# Reading a Binder Against Thioredoxin, One Substitution at a Time

The target is a bacterial thioredoxin, a small redox protein whose active site carries a Cys-Gly-Pro-Cys motif, here Cys31 to Cys34. The binder is an 80-residue minibinder. Nothing here was measured: the structures are computed, and the effect of each sequence change is inferred from how favourably a structure prediction model rates the interface.

Target sequence: MAAKAVTEHEWEAEVLQSPVPVLVDFWAIWCGPCRLIAPIVEELAVQYAGKLKVLKVDVDKEQNLAIRHGIMSIPTLLLFKNGQVVDQIVGALPKGVIEERVKRHLD

Starting binder sequence: QPAYPLFFALAARKIRKEYFKKLGVPEKEFNEIFSKALDRVYKERREEIYKIKSVEELLNSEEYRKLIEYLIEEYEKRLQ

In silico complex, binder last:
Amino acid sequence: MAAKAVTEHEWEAEVLQSPVPVLVDFWAIWCGPCRLIAPIVEELAVQYAGKLKVLKVDVDKEQNLAIRHGIMSIPTLLLFKNGQVVDQIVGALPKGVIEERVKRHLD
Amino acid sequence: QPAYPLFFALAARKIRKEYFKKLGVPEKEFNEIFSKALDRVYKERREEIYKIKSVEELLNSEEYRKLIEYLIEEYEKRLQ
């Protein structure tokens, strides 16, 4: 799987210190809409390998990460660039919409 | 476009701890029945769910009572 799980203790290295933008998928197994975007998230991880890091946070296992980032509903995608949130995409949106928003931040 | 409020993660943990952990139900099985039960509540009471603004409101809601009811029904189906 090109999209990797990430935990709180990995966060600094994997997300904040990443040399490329990071797309983070906040999800849970019981979330029907999360399952709708999972293949889209995986496609983006493959398509933009080397230019975009794609990670997943299971909110049931990483509750503090979700709270810290103000996640109010899932799925929510956060886009990080240089350690800062540059976009937030809430809900199960079409691939084209998600991809266009991500692409704006890729150099 | 649909998104499920995150306070359902708290509801899942509370319900599992209070009702299902003592029954010896594995976490995987609980997650499967919770998913089915939540999808049923969402399908039936979508607009009511979006009016709930806090965990406290959820715990006092008919949606929470229905969620528990459907969880028990899904669990009982697996016993047969």

The starting binder lays its first loop and two helices across the active-site face. In the loop, Pro2 rests on the target's Pro33, and its backbone hydrogen-bonds with the backbone of Ala92. Tyr4 covers the target's Trp30, Cys31 and Pro33, with a similar backbone pairing to Ile74. At the start of helix 1, Leu6 fills a patch formed by Val59, Ile71 and Met72, and pairs with Met72 through the backbone. Binder residues Phe8, Phe34, Ser35 and Leu38 gather around Trp30, while Asn31 sits against Ile29. Two polar links complete the picture: Arg13 with the target's Gln63, and Asp39 with Arg35.

This design is the first baseline. Each step tests substitutions on the current baseline, which changes only when the prediction improves.

## Step 1: Y4R + F8H

Tyr4, in the loop, lies on the target's Trp30, Cys31 and Pro33. Phe8, in helix 1, also lies on Trp30. How would you characterise the impact of Y4R + F8H on the bound state?

**Prediction:** The bound state is strongly destabilised, so the baseline stays. The model no longer finds a dependable placement for either new side chain. A likely reason is that arginine gives up tyrosine's aromatic ring for a charge beside Trp30, though the pair cannot be separated.

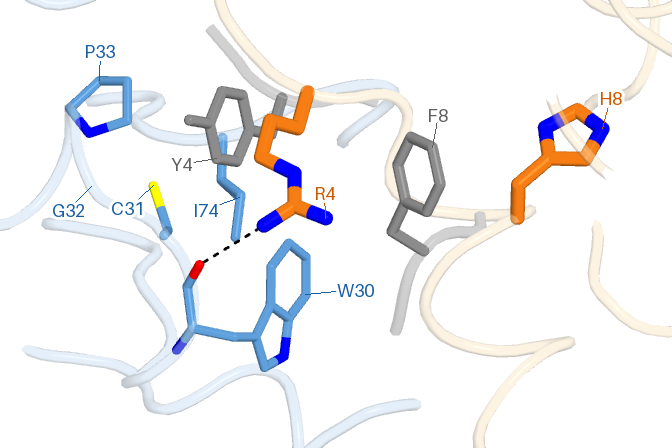
Y4R + F8H beside target residues Trp30, Cys31, Gly32, Pro33 and Ile74, with the old side chains gray, the new ones orange and the target blue. Dashes in these pictures mark polar contacts in a single prediction; only those that persist from model to model count as bonds in the text.

## Step 2: P5R + N31M

Pro5, in the loop, makes only light contact with the target's Trp30, Met72 and Ser73. Asn31, in helix 2, rests on Ile29. What would you expect if P5R + N31M were applied to the binder and then tested against the target?

**Prediction:** Expect much weaker binding, probably; the baseline is unchanged. Neither Arg5 nor Met31 is placed reliably. Arginine brings bulk and charge to a position held by a compact, nonpolar residue, which may disturb the loop, but N31M could share the blame.

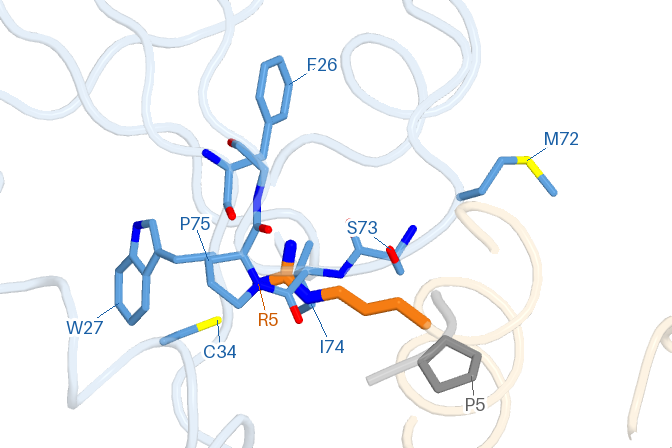
P5R laid onto the earlier binder's position, near target residues Met72, Ser73, Ile74 and Pro75.

## Step 3: P2V + Y4N

Both positions are in the loop. Pro2 sits on the target's Pro33 and pairs with Ala92 through the backbone; Tyr4 covers Trp30, Cys31 and Pro33 and pairs with Ile74 in the same way. How is the thermodynamic favourability of binding affected by P2V + Y4N?

**Prediction:** It goes down by a wide margin, and the baseline holds. The model offers no trustworthy position for Val2 or Asn4. Asparagine is smaller than tyrosine and has no aromatic ring to cover Trp30, a plausible cause that P2V prevents us from isolating.

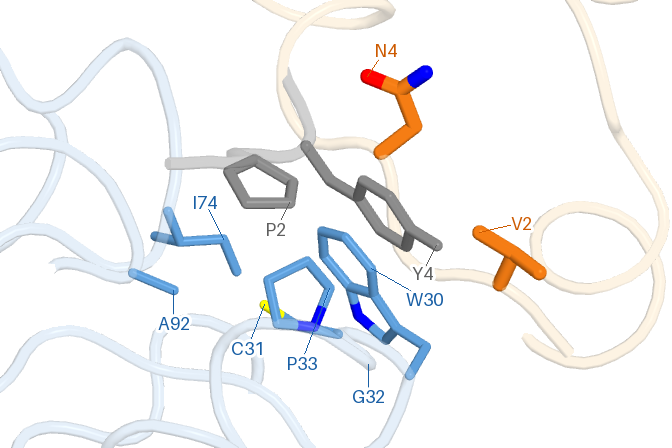
P2V + Y4N near target residues Trp30, Pro33, Ile74 and Ala92.

## Step 4: Y4H + D39Y

Tyr4 again gives up its place over the target's Trp30, Cys31 and Pro33. Asp39, in helix 2, forms a salt bridge with the target's Arg35. Determine whether binding rises after Y4H + D39Y.

**Prediction:** No, it falls sharply, and the baseline is kept. The contacts of His4 and Tyr39 cannot be read with confidence. Histidine does keep a ring, but a smaller and more polar one, so it may cover this surface less well. Losing Asp39's negative charge is a second possible cause.

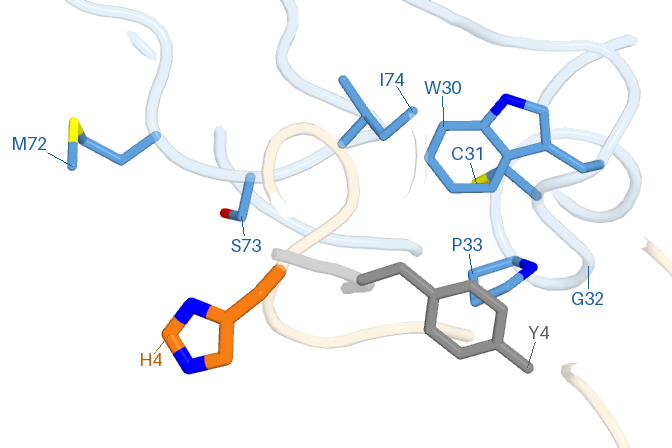
Y4H laid onto the earlier binder's position, near target residues Trp30, Cys31, Pro33 and Ile74.

## Step 5: R13K + F34R

Arg13, in helix 1, hydrogen-bonds to the target's Gln63. Phe34, in helix 2, lies against Trp30. Does R13K + F34R improve binding to the target?

**Prediction:** No, it makes binding much worse, and the baseline remains. Neither new side chain settles reliably. Lysine preserves the positive charge at position 13, whereas arginine removes an aromatic ring at position 34. That makes F34R the more natural suspect, but only by inference.

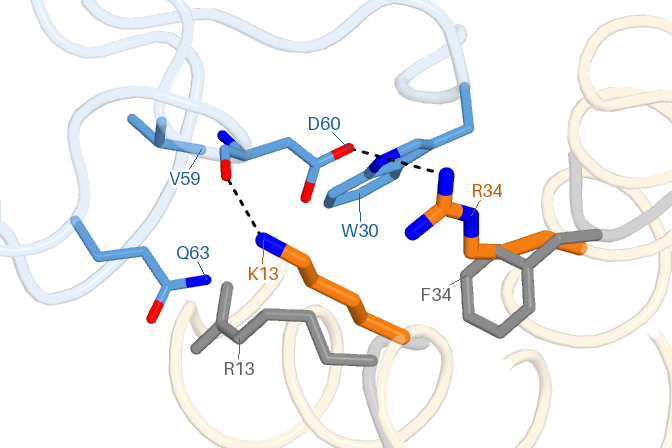
R13K + F34R near target residues Trp30, Val59, Asp60 and Gln63.

## Step 6: P5L + R13S

Pro5 lightly touches the target's Trp30, Met72 and Ser73, and Arg13 hydrogen-bonds to Gln63. How would you characterise the impact of P5L + R13S on the bound state?

**Prediction:** The bound state is destabilised by a large amount; nothing carries forward. The modelled interface is too uncertain to show what Leu5 or Ser13 touches. Serine is much shorter than arginine and may not reach Gln63, but leucine's part in the loss is unknown.

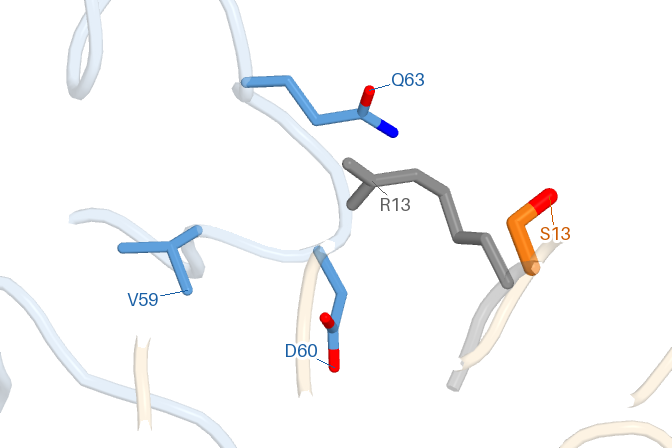
R13S laid onto the earlier binder's position, near target residues Val59, Asp60 and Gln63.

## Step 7: R40K + Y42W

Arg40 and Tyr42 are both in helix 2, and neither keeps a steady contact with the target. What would you expect if R40K + Y42W were applied to the binder and then tested against the target?

**Prediction:** Expect much stronger binding, probably. Lys40 and Trp42 join the baseline. They make no steady contact with the target either, so the interface does not explain the gain. An effect within the binder itself is possible, but the contacts cannot confirm it or divide the credit.

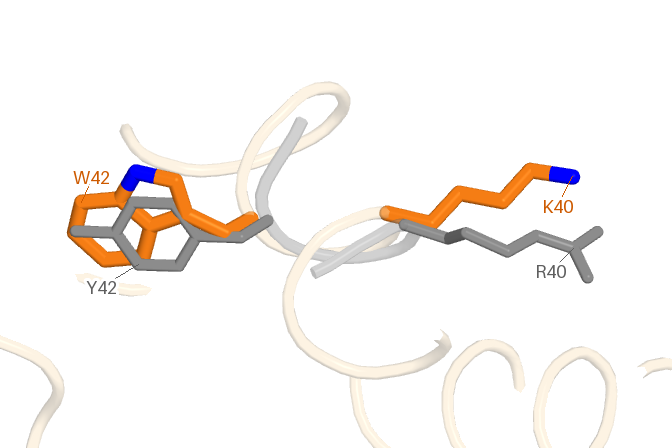
R40K + Y42W in helix 2, with no target residue close enough to be drawn.

## Step 8: A3N + L6Y

Ala3, in the loop, lightly brushes the target's Ser73, Ile74, Pro75, Val90 and Gly91. Leu6, in helix 1, fills the patch of Val59, Ile71 and Met72, and its backbone pairs with Met72. How is the thermodynamic favourability of binding affected by A3N + L6Y?

**Prediction:** It goes down, and steeply. The baseline keeps Ala3 and Leu6. No reliable contacts emerge for the replacements. Tyrosine is larger than leucine and carries a polar hydroxyl, so it may suit this nonpolar patch poorly; A3N may also contribute.

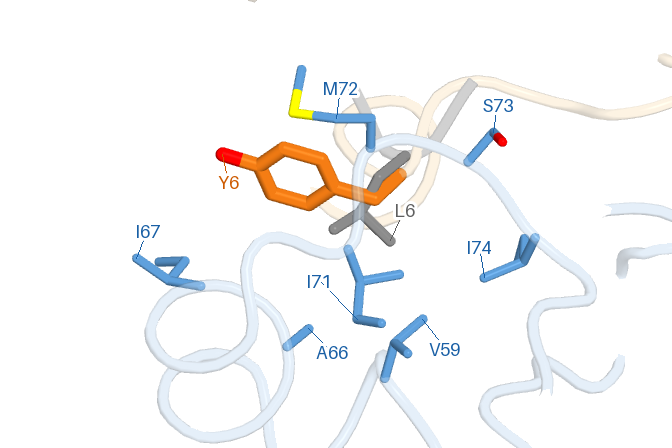
L6Y near target residues Val59, Ala66, Ile71 and Met72.

## Step 9: R13Q + F34Y

Arg13 hydrogen-bonds to the target's Gln63 and lies against it. Phe34 sits on Trp30. Determine whether binding rises after R13Q + F34Y.

**Prediction:** Yes, it rises plainly, and both substitutions enter the baseline. The side chain of Gln13 hydrogen-bonds to Gln63 and to the backbone of Asp60, while Tyr34 stays on Trp30. Binder Leu10 now rests on Gln63, and Asp39 loses its salt bridge with Arg35. The added polar link may help, but the two substitutions arrive together.

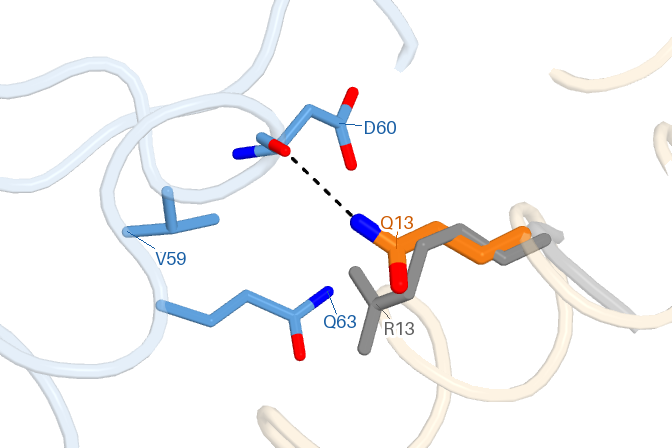
R13Q near target residues Val59, Asp60 and Gln63.

## Step 10: Q13R + I49L

Gln13 hydrogen-bonds to the target's Gln63 and to the backbone of Asp60. Ile49, in helix 2, has no steady contact with the target. Does Q13R + I49L improve binding to the target?

**Prediction:** No, it makes binding much worse, so Gln13 and Ile49 stay. Arg13 rests on Gln63 without the earlier hydrogen bonds, and Leu10 moves off Gln63. The Asp39 to Arg35 salt bridge returns, and Leu49 still touches nothing steadily. These modest shifts do not account for so large a drop.

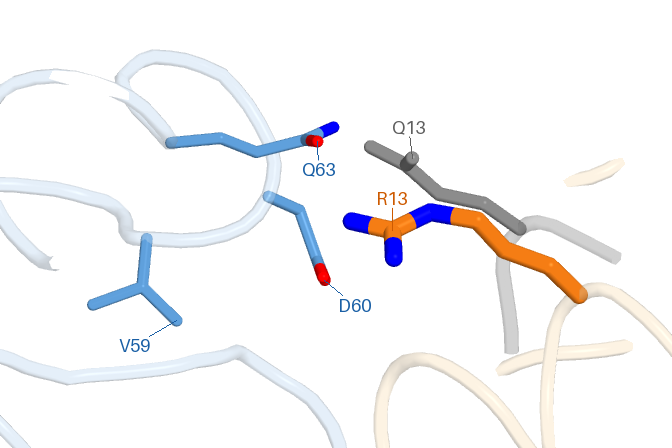
Q13R near target residues Val59, Asp60 and Gln63.

## Step 11: P2L + P5Y

Pro2 rests on the target's Pro33 and pairs with Ala92 through the backbone. Pro5 lightly touches Met72 and Ser73. How would you characterise the impact of P2L + P5Y on the bound state?

**Prediction:** The bound state is heavily destabilised, and the baseline does not move. Leu2 and Tyr5 have no position worth trusting. Both are bulkier than proline, so crowding in the loop is a reasonable inference, though neither substitution is tested alone.

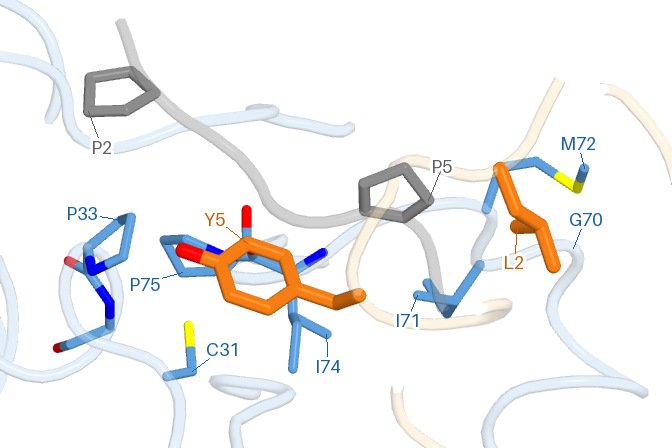
P2L + P5Y laid onto the earlier binder's position, near target residues Pro33, Met72, Ile74 and Pro75.

## Step 12: Y4V + P5T

Tyr4 covers the target's Trp30, Cys31 and Pro33 and pairs with Ile74 through the backbone. Its neighbour Pro5 lightly touches Met72 and Ser73. What would you expect if Y4V + P5T were applied to the binder and then tested against the target?

**Prediction:** Expect far weaker binding, likely; the baseline stands. The binder is modelled in a different position, where neither Val4 nor Thr5 keeps a steady contact. Valine is smaller than tyrosine and lacks its ring, which may loosen the hold on Trp30, but P5T is not ruled out.

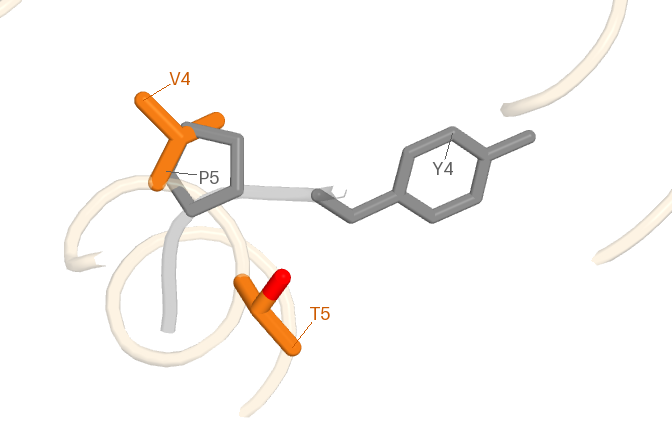
Y4V + P5T with the old binder laid onto the new position, where no target residue is close enough to be drawn.

## Step 13: P5Q + Y34I

Pro5 lightly touches the target's Met72 and Ser73, and Tyr34 lies on Trp30 from helix 2. How is the thermodynamic favourability of binding affected by P5Q + Y34I?

**Prediction:** It goes down a great deal, leaving the baseline as it was. Neither Gln5 nor Ile34 can be placed with confidence. Isoleucine is nonpolar but not aromatic, so grease alone may be a poor substitute for a ring against Trp30. P5Q clouds that reading.

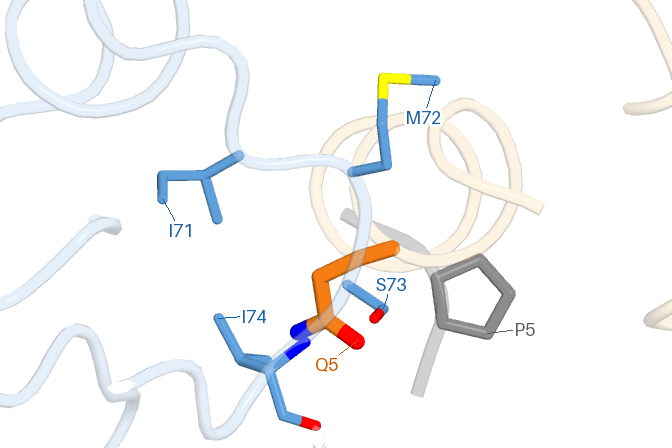
P5Q laid onto the earlier binder's position, near target residues Ile71, Met72, Ser73 and Ile74.

## Step 14: L10Y + Y34R

Leu10, in helix 1, rests on the target's Gln63, and Tyr34 rests on Trp30. Determine whether binding rises after L10Y + Y34R.

**Prediction:** No, it falls markedly, and neither substitution is kept. The model gives no firm contacts for Tyr10 or Arg34. Arginine again replaces an aromatic ring with a charged chain beside Trp30, a likely handicap, while L10Y's share remains open.

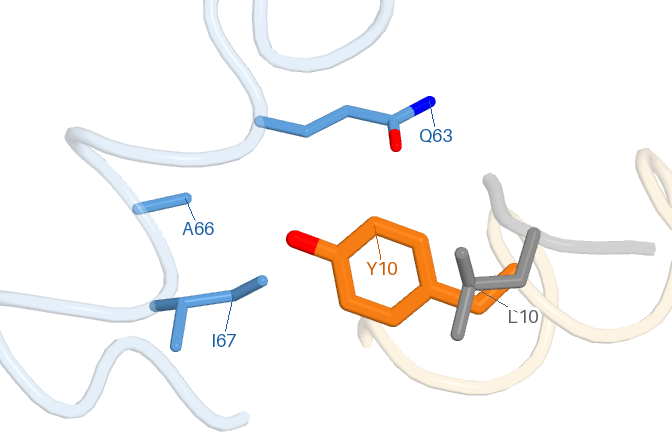
L10Y near target residues Gln63, Ala66 and Ile67.

## Step 15: L10T + S35D

Leu10 rests on the target's Gln63. Ser35, in helix 2, lies on Trp30, and its side chain hydrogen-bonds to Trp30's backbone and to Arg35. Does L10T + S35D improve binding to the target?

**Prediction:** No, it makes binding far worse, and the baseline is retained. Thr10 and Asp35 lack dependable positions. Aspartate's negative charge might have been expected to suit Arg35, so the contacts leave this result unexplained.

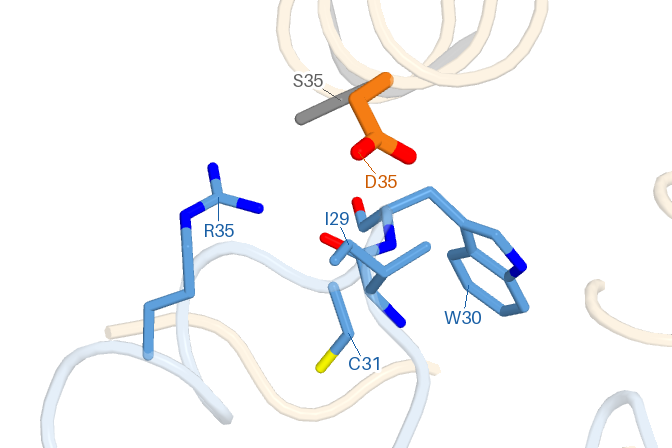
S35D laid onto the earlier binder's position, near target residues Ile29, Trp30, Cys31 and Arg35.

## Step 16: Q13R + E69K

Gln13 hydrogen-bonds to the target's Gln63 and to the backbone of Asp60. Glu69, in helix 4, has no steady contact with the target. How would you characterise the impact of Q13R + E69K on the bound state?

**Prediction:** The bound state is essentially unaltered, and the baseline keeps Gln13 and Glu69. Arg13 makes both hydrogen bonds and also lies on Gln63, though Leu10 loses its contact there. Lys69 still touches nothing steadily. Arginine can apparently do glutamine's job here, so it need not be what sank Q13R + I49L.

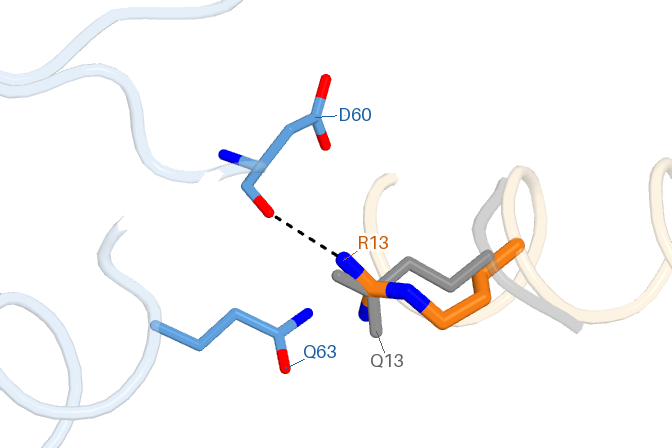
Q13R near target residues Asp60 and Gln63.

## Step 17: P2K + L38Y

Pro2 rests on the target's Pro33 and pairs with Ala92 through the backbone. Leu38, in helix 2, lies on Trp30. What would you expect if P2K + L38Y were applied to the binder and then tested against the target?

**Prediction:** Expect much weaker binding, probably; the baseline is untouched. Neither Lys2 nor Tyr38 is confidently placed. Both are larger than the residues they replace, so poor fit is a possible reason, with no way to apportion it.

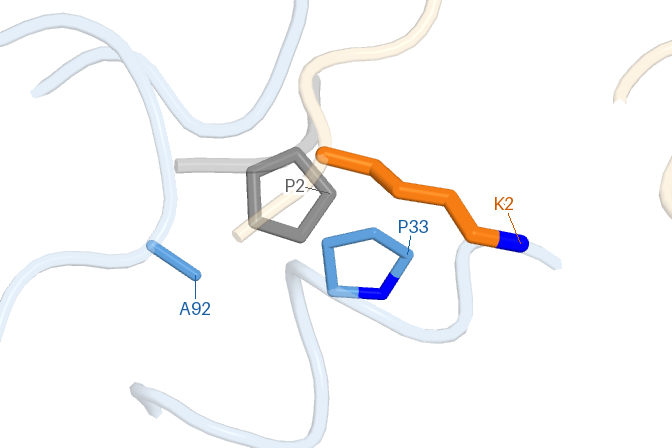
P2K near target residues Pro33 and Ala92.

## The best design

The overall best is the baseline set at step 9, carrying R13Q + F34Y + R40K + Y42W. It is predicted to bind far better than the starting design, with a confidently modelled interface.

Final binder sequence: QPAYPLFFALAAQKIRKEYFKKLGVPEKEFNEIYSKALDKVWKERREEIYKIKSVEELLNSEEYRKLIEYLIEEYEKRLQ

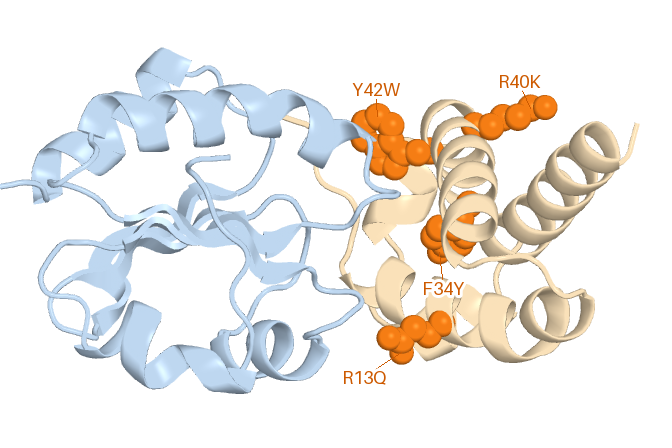
The whole final complex, with the target pale blue, the binder pale orange and the side chains that differ from the start shown as orange spheres.

## What this target wants from a binder

The predictions favor broad, mostly nonpolar cover over Trp30 and its neighbours. At position 4, keep tyrosine: arginine, asparagine, histidine and valine all appear in much weaker designs, though always with a partner. At position 34, favor an aromatic residue. Phenylalanine and tyrosine both serve, while arginine and isoleucine appear only in failing pairs.

Keep Pro2 and Pro5. Every replacement tried there accompanies a large predicted loss, even though Pro5 touches the target only lightly. Leu6, Phe8, Leu10 and Leu38 are also best left as nonpolar contacts, and Asn31 and Ser35 left alone, with the caution that none was changed by itself.

Position 13 wants a polar side chain that can reach Gln63 and the backbone of Asp60. Glutamine does so, and arginine can too. The Asp39 to Arg35 salt bridge looks dispensable, since the best design lacks it.

Avoid putting charge against Trp30, and avoid disturbing the first loop. Finally, look beyond the contacts: R40K + Y42W brings a large predicted gain without touching the target.